The target is a DUF1450 domain-containing protein from Butyricicoccus.

Target sequence: MHKVAVKFCGGCNPGYDRGAAYQKIREAVADRAQISLPAEGESYDALLIIRGCTGCPYLYEEIDANERILCVKQDDIPEVIEKIRNL

Starting nanobody, numbered sequentially along the chain: EVQLVESGGGLVQPGGSLRLSCTASGMIRHIDEMGWYRQAPGNQRELAATIDYDGRTRYADSVKGRFTISRDKNTVYLQMNSLKPEDTAVYYCHLFALVRDGDFEEYWGQGTQVTVSS

The predicted pose of the binder on its target:
Amino acid sequence: MHKVAVKFCGGCNPGYDRGAAYQKIREAVADRAQISLPAEGESYDALLIIRGCTGCPYLYEEIDANERILCVKQDDIPEVIEKIRNL
Amino acid sequence: EVQLVESGGGLVQPGGSLRLSCTASGMIRHIDEMGWYRQAPGNQRELAATIDYDGRTRYADSVKGRFTISRDKNTVYLQMNSLKPEDTAVYYCHLFALVRDGDFEEYWGQGTQVTVSS
Repeated sequence: MHKVAVKFCGGCNPGYDRGAAYQKIREAVADRAQISLPAEGESYDALLIIRGCTGCPYLYEEIDANERILCVKQDDIPEVIEKIRNL
Repeated sequence: EVQLVESGGGLVQPGGSLRLSCTASGMIRHIDEMGWYRQAPGNQRELAATIDYDGRTRYADSVKGRFTISRDKNTVYLQMNSLKPEDTAVYYCHLFALVRDGDFEEYWGQGTQVTVSS
């Protein structure tokens, strides 16, 4: 089971449901990865950033993760799932 | 069920101030983001201000320096100073929160009217 942290940024695109994206990703990778909110002092295989606005600049570098995976639109979801499954 | 209760809107003269508040209630496990969006007649709903769990704020360029968002637990506030007629809109409270194990949901208030007019 890989450890994946999740962060959400920007809700200014009402046509892109960040919660639905998270749920779809989490369910699709549940056999290989556990996705959770970041906890202080934890290290992660990846940080999933679900970004609702193109103007959200944050990469959350304070979170210790081996790589960052961005989801910025609905069409990104299949690629995000594949990246998490191949960690 | 999650509910958002908005207050603080009204009619104010140009240059005046209003303070909006919105309290989220219900079975909420983690508030990720709260904020205010606004919609003027004939326009799309647009961001006014947001504040996330870490205290990071974002503002529309048109309100920077005049509006201040803050949060105390489940209540978000929008202090609106130096109001202009262009700020006239319905202001909607927005919540992005974990309400069940593993699920994040977005919620919207019913809206509160802000009118800036002589």

All structures and outcomes here are computed, and none has been tested by experiment.

## Mutant 1: D54I and F104S

The binder's D54, in CDR2, forms a salt bridge with target K7, while F104, in CDR3, rests against target F8, Y22 and L37. Together the changes rank far worse, and the starting design stays. No reliable bound arrangement is predicted. Losing either the charge pair or the aromatic packing could be responsible.

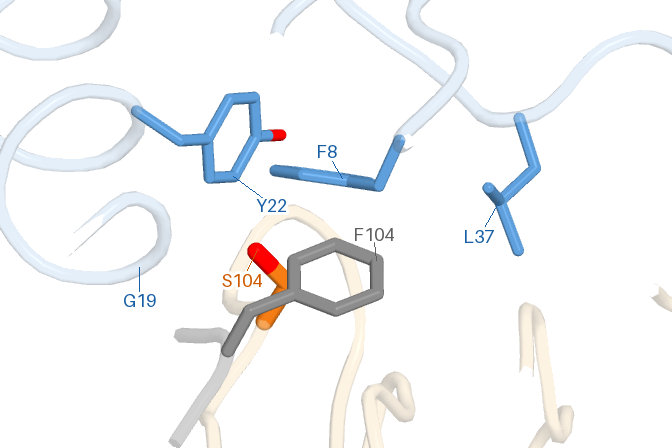
F104S near target F8, Y22 and L37, with the old side chain gray, the new one orange and target residues blue. In every panel, a dashed line is a polar contact in that particular model; the text follows the consensus of the predictions, so the two can differ.

## Mutant 2: E106D

E106, in CDR3, lies near the target's D17, another negative charge. Shortening it is predicted to be helpful, and this becomes the best design so far. D106 is still close to D17, and binder D103 loses its salt bridge to target R26, so the contacts do not explain the gain.

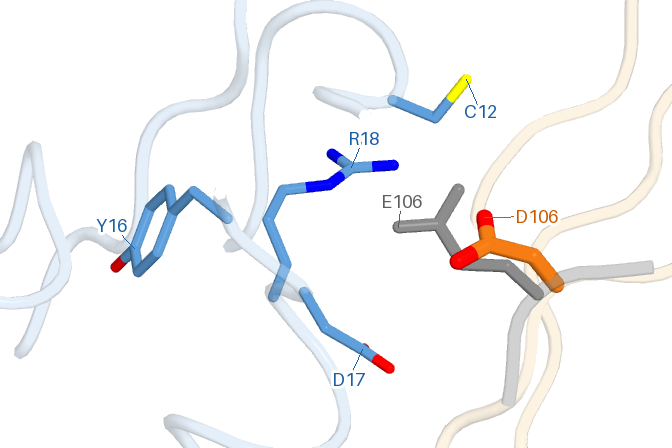
E106D beside target C12, D17 and R18.

## Mutant 3: D32K and D106E

D32, in CDR1, touches target F8, and D106 neighbors target D17. The pair is computed to be highly unfavorable and is dropped. The binder has no dependable placement. Lysine may be repelled by the target's nearby K7, though the return to glutamate at 106 may also contribute.

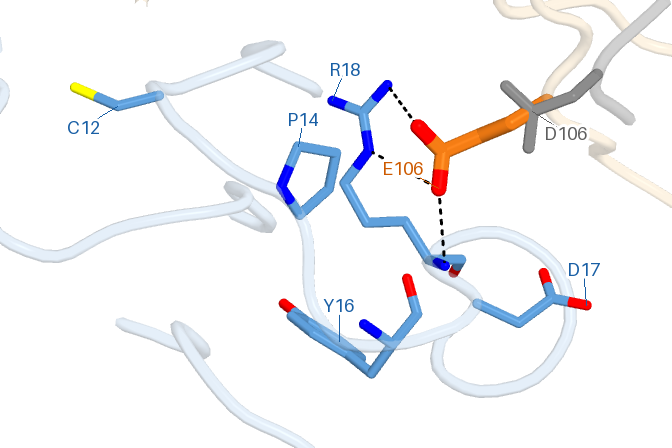
D106E beside target C12, D17 and R18.

## Mutant 4: F96M

F96, in CDR3, lies against target F8 and the helix residues R18 and G19. Methionine ranks much lower, so F96 stays. Although the new side chain is also hydrophobic, the predicted complex is too uncertain to show what goes amiss.

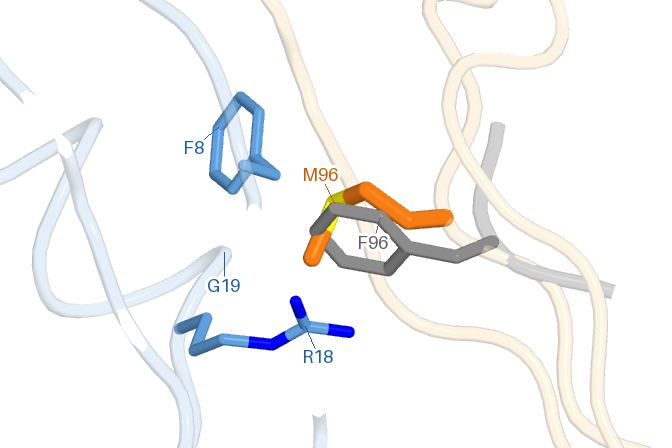
F96M among target F8, R18 and G19.

## Mutant 5: D52N and F104Y

D52, in CDR2, has no consistent partner, while F104 contacts target F8, Y22 and L37. This mutant ranks worse and is set aside. N52 grazes target F8 and Y60, and Y104 keeps F8 and Y22 but loses L37. The added hydroxyl may suit that greasy spot poorly, but the two changes cannot be separated.

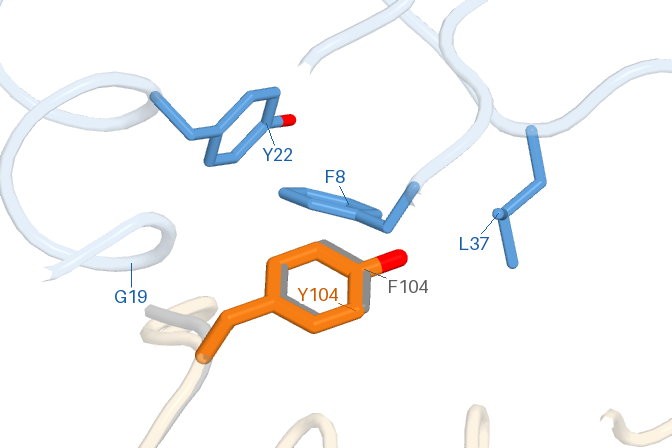
F104Y with target F8, Y22 and L37.

## Mutant 6: E33R

E33, in CDR1, makes a salt bridge with target R18. Reversing its charge is predicted to be very harmful, and E33 is retained. No convincing complex emerges, probably because an attractive pair has been replaced by two arginines that repel each other.

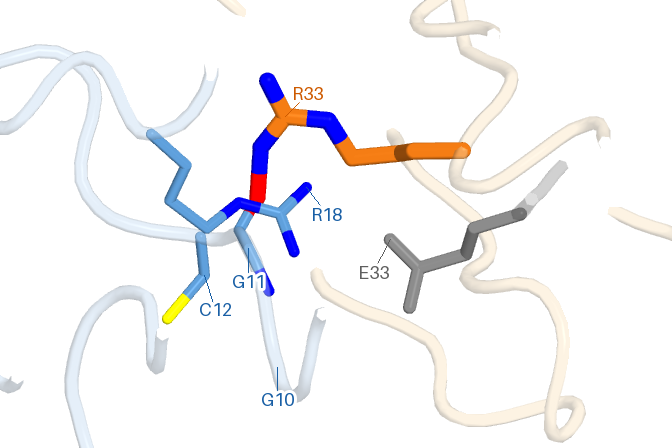
E33R near target G10, G11 and R18.

## Mutant 7: D32E and T57V

D32 leans on target F8, and T57, in CDR2, has no regular contact. The mutant ranks higher, and both changes enter the best design so far. E32 still touches F8, but also hydrogen bonds to its backbone and forms a salt bridge with K7, presumably thanks to its longer reach. The backbone of V57 hydrogen bonds to target Y58, and binder D103 regains R26. This comparison alone cannot divide the credit.

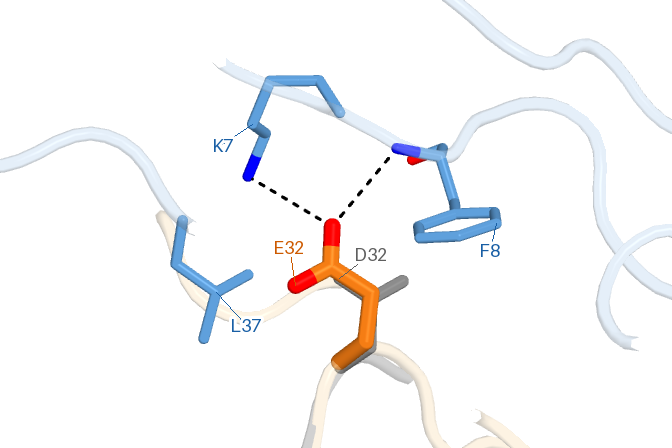
D32E alongside target K7, F8 and L37.

## Mutant 8: E32D

E32 engages the target strand at K7 and F8. Going back to aspartate, with V57 still present, ranks lower, so E32 stays. D32 touches F8 but loses both the salt bridge and the hydrogen bond, and a bond gained between binder E33 and the target G11 backbone does not compensate. This isolates a benefit of E32: the same charge seems to need the extra methylene to reach its partner.

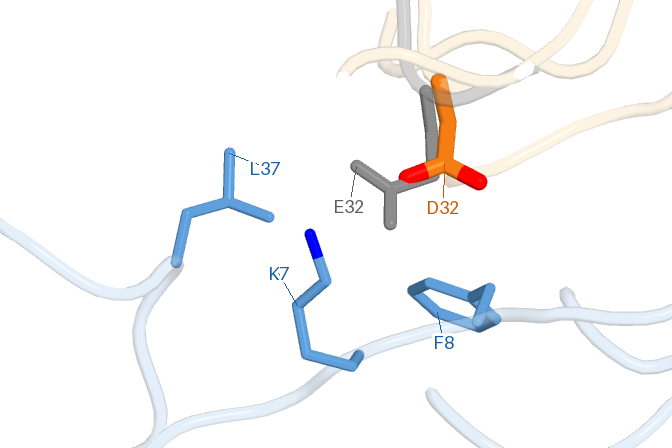
E32D alongside target K7, F8 and L37.

## Mutant 9: E33G and D52S

E33 pairs with target R18, whereas D52 only brushes target Y60. The result is computed to be strongly unfavorable, and neither change is kept. Both new residues lack steady contacts. Binder Y37 and L47 pick up target G11 and C12, respectively, while binder W108 leaves C12 and G102 leaves R26. Losing the R18 salt bridge is a plausible cause, though D52S may share the blame.

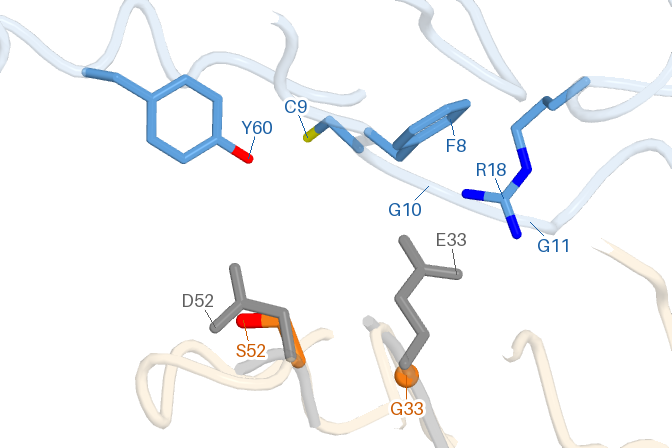
E33G and D52S near target G10, G11, R18 and Y60.

## Mutant 10: F96G

F96 covers target F8, R18 and G19. Removing its side chain ranks better, making this the best design so far. G96 has no lasting contact, but the surrounding interface rearranges. Binder F104 leaves Y22 and takes over the patch F96 covered, E33 hydrogen bonds to the backbone of target G10 and G11, and R58 meets target P57. CDR3 gives up its bonds to target R26. Glycine may make room for this arrangement, whereas methionine perhaps occupies the space without fitting it as phenylalanine does.

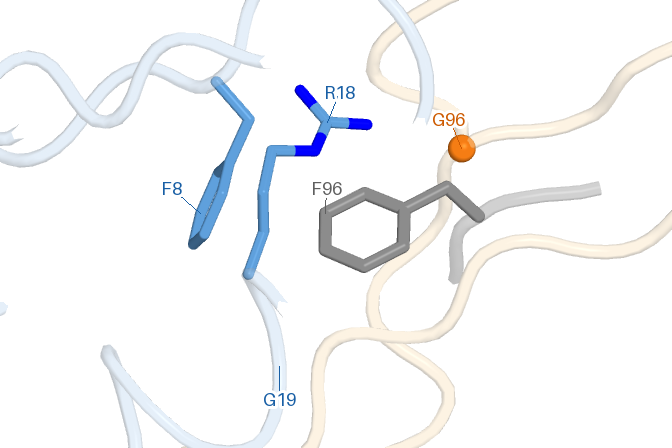
F96G among target F8, R18 and G19.

## Mutant 11: R56G and F104Y

R56, in CDR2, lies along target Y58 and Y60 and forms a salt bridge with E62. F104 now sits on target F8, R18 and G19. The combination is predicted to be severely harmful and is discarded. G56 keeps none of the arginine's contacts, and binder R58 loses P57. Y104 stays on F8 and G19 and hydrogen bonds to R18. The missing arginine looks like the larger loss, although neither change is tested alone.

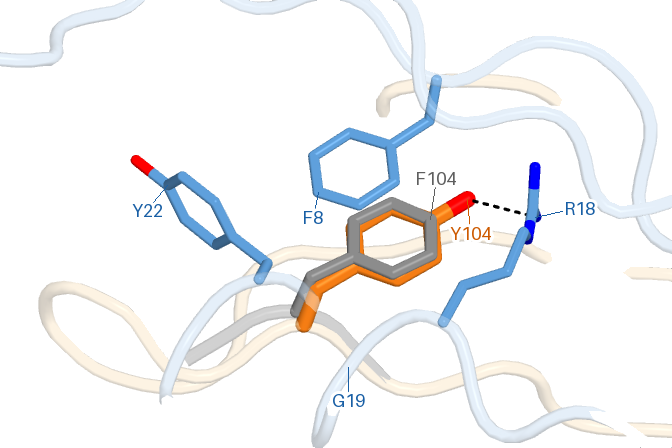
F104Y with target F8, R18 and G19.

## Mutant 12: D106E

By now, D106 touches target C12 and forms a salt bridge with R18. Lengthening it is computed to be unfavorable, so aspartate remains. E106 keeps the bridge but leaves C12 and approaches the negative D17. CDR3 gains contacts with target F8 and R26, while binder E33 loses its bond to G11 and R58 loses P57. The shorter acid appears to fit this spot better, in keeping with mutant 2.

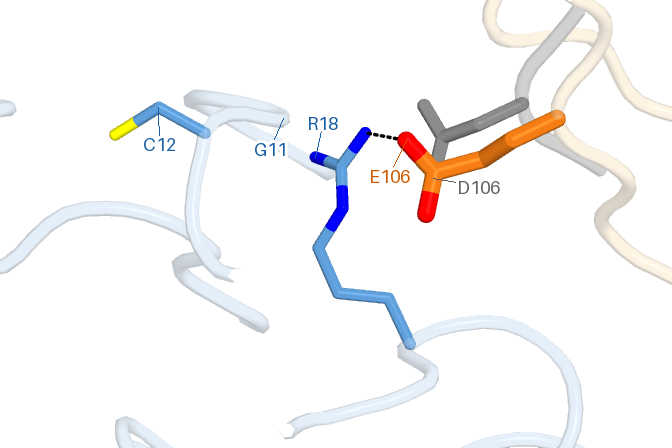
D106E near target G11, C12 and R18.

## Mutant 13: H94D and D106A

H94, at the base of CDR3, lightly touches target G11 and R18, while D106 contacts C12 and R18. This mutant ranks far lower and goes no further. Its position on the target is uncertain. Alanine cannot form the salt bridge, and D94 may crowd negative charge near binder E33; either could matter.

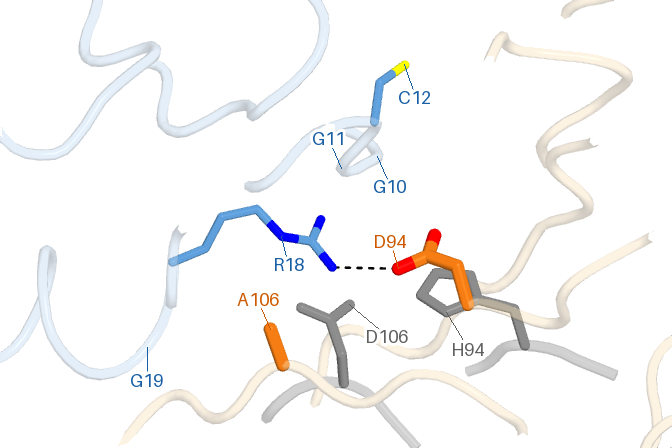
H94D and D106A around target G11, C12 and R18.

## Mutant 14: R58S

R58, in CDR2, hydrogen bonds to the backbone of target G55 and rests on P57 and Y58. Serine is predicted to be very harmful, so the arginine is kept. S58 makes no stable contact, most likely because it is too short to reach this target loop.

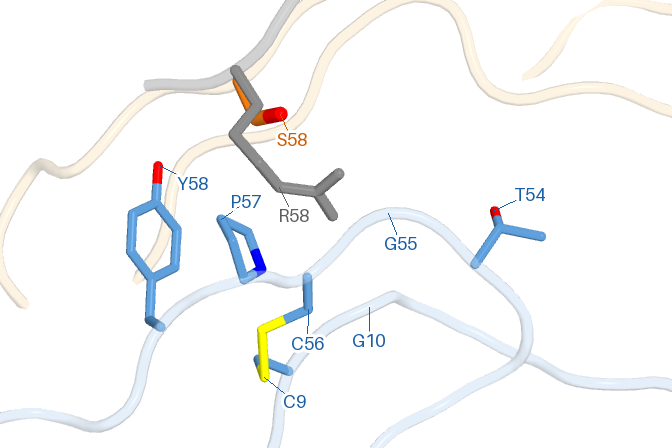
R58S facing target G55, P57 and Y58.

## Mutant 15: E33Y and F104Q

E33 touches target C9, bonds to the backbone of G10 and G11, and pairs with R18. F104 covers target F8, R18 and G19. Changing both ranks much worse, and the best design so far stands. No trustworthy complex is predicted. Tyrosine lacks the charge and glutamine lacks the flat hydrophobic ring, so either could disrupt the interface around R18.

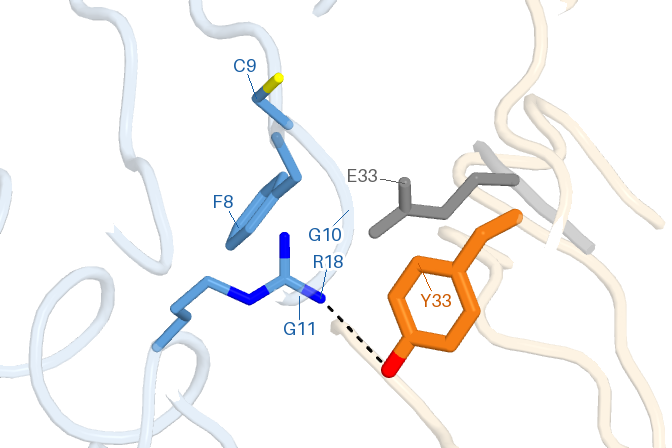
E33Y near target C9, G10, G11 and R18.

## Mutant 16: H30Y and R58K

H30, in CDR1, contacts target L37, and R58 engages target G55, P57 and Y58. The pair is computed to be highly unfavorable and is not adopted. Y30 still meets L37, but K58 trades the arginine's contacts for packing and a hydrogen bond to the backbone of target T54. Positive charge alone may be insufficient here, with arginine's broad, flat tip fitting better, though H30Y cannot be ruled out.

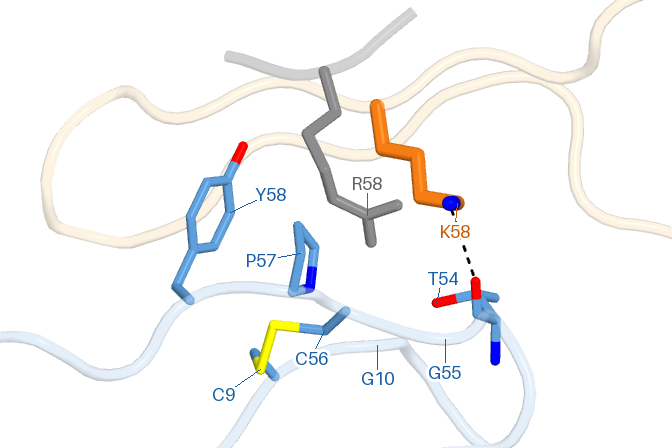
R58K facing target T54, G55, P57 and Y58.

## Mutant 17: H94S

H94 makes only glancing contact with target G11 and R18. Serine is predicted to be harmless, but brings no clear gain and is not carried forward. S94 has no persistent partner, and binder E33 loses its salt bridge with R18. The histidine seems dispensable, and E33's backbone hydrogen bonds to the target may count for more than that bridge here.

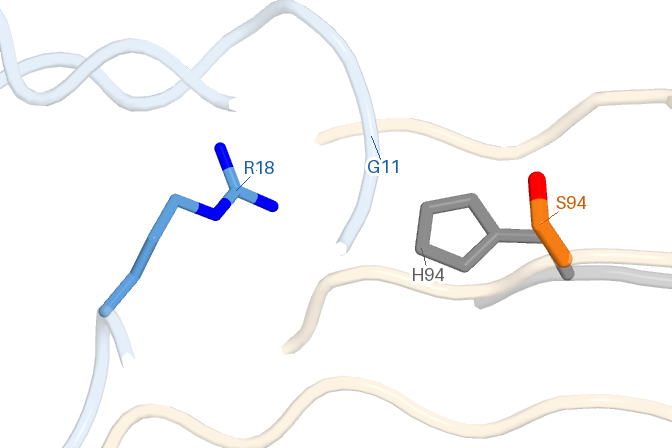
H94S near target G11 and R18.

## What this target wants from a binder

The best design overall is mutant 10, carrying D32E, T57V, F96G and E106D. It ranks far better than the start, with a confidently predicted interface.

Final sequence: EVQLVESGGGLVQPGGSLRLSCTASGMIRHIEEMGWYRQAPGNQRELAATIDYDGRVRYADSVKGRFTISRDKNTVYLQMNSLKPEDTAVYYCHLGALVRDGDFEDYWGQGTQVTVSS

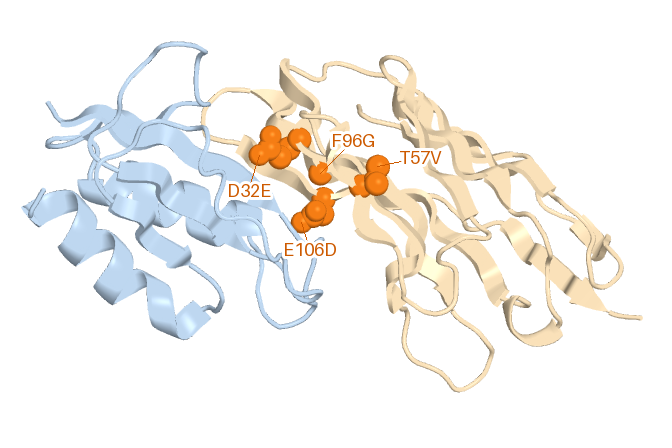
The final complex, with the target pale blue, the binder pale orange and side chains that differ from the start as orange spheres.

The predictions favor acids of the right length facing the target's positive residues. On the binder, that means glutamate at 32 to reach target K7, glutamate at 33 for R18 and the G10–G11 backbone, and aspartate at 106 beside C12 and R18. Binder D54 also pairs with K7, though it is never changed alone.

They also favor arginines in CDR2: R58 for the target's G55–Y58 loop and, less directly tested, R56 for Y58, Y60 and E62. Glycine at binder position 96 appears to let F104 cover target F8, R18 and G19. Position 94 tolerates serine, and the separate value of V57 is unknown.

The single changes to avoid, by these predictions, are arginine at 33, serine at 58, methionine at 96, and swapping the acids at 32 or 106 for their other length. Every mutant replacing F104 also ranks worse, although always with a second change alongside.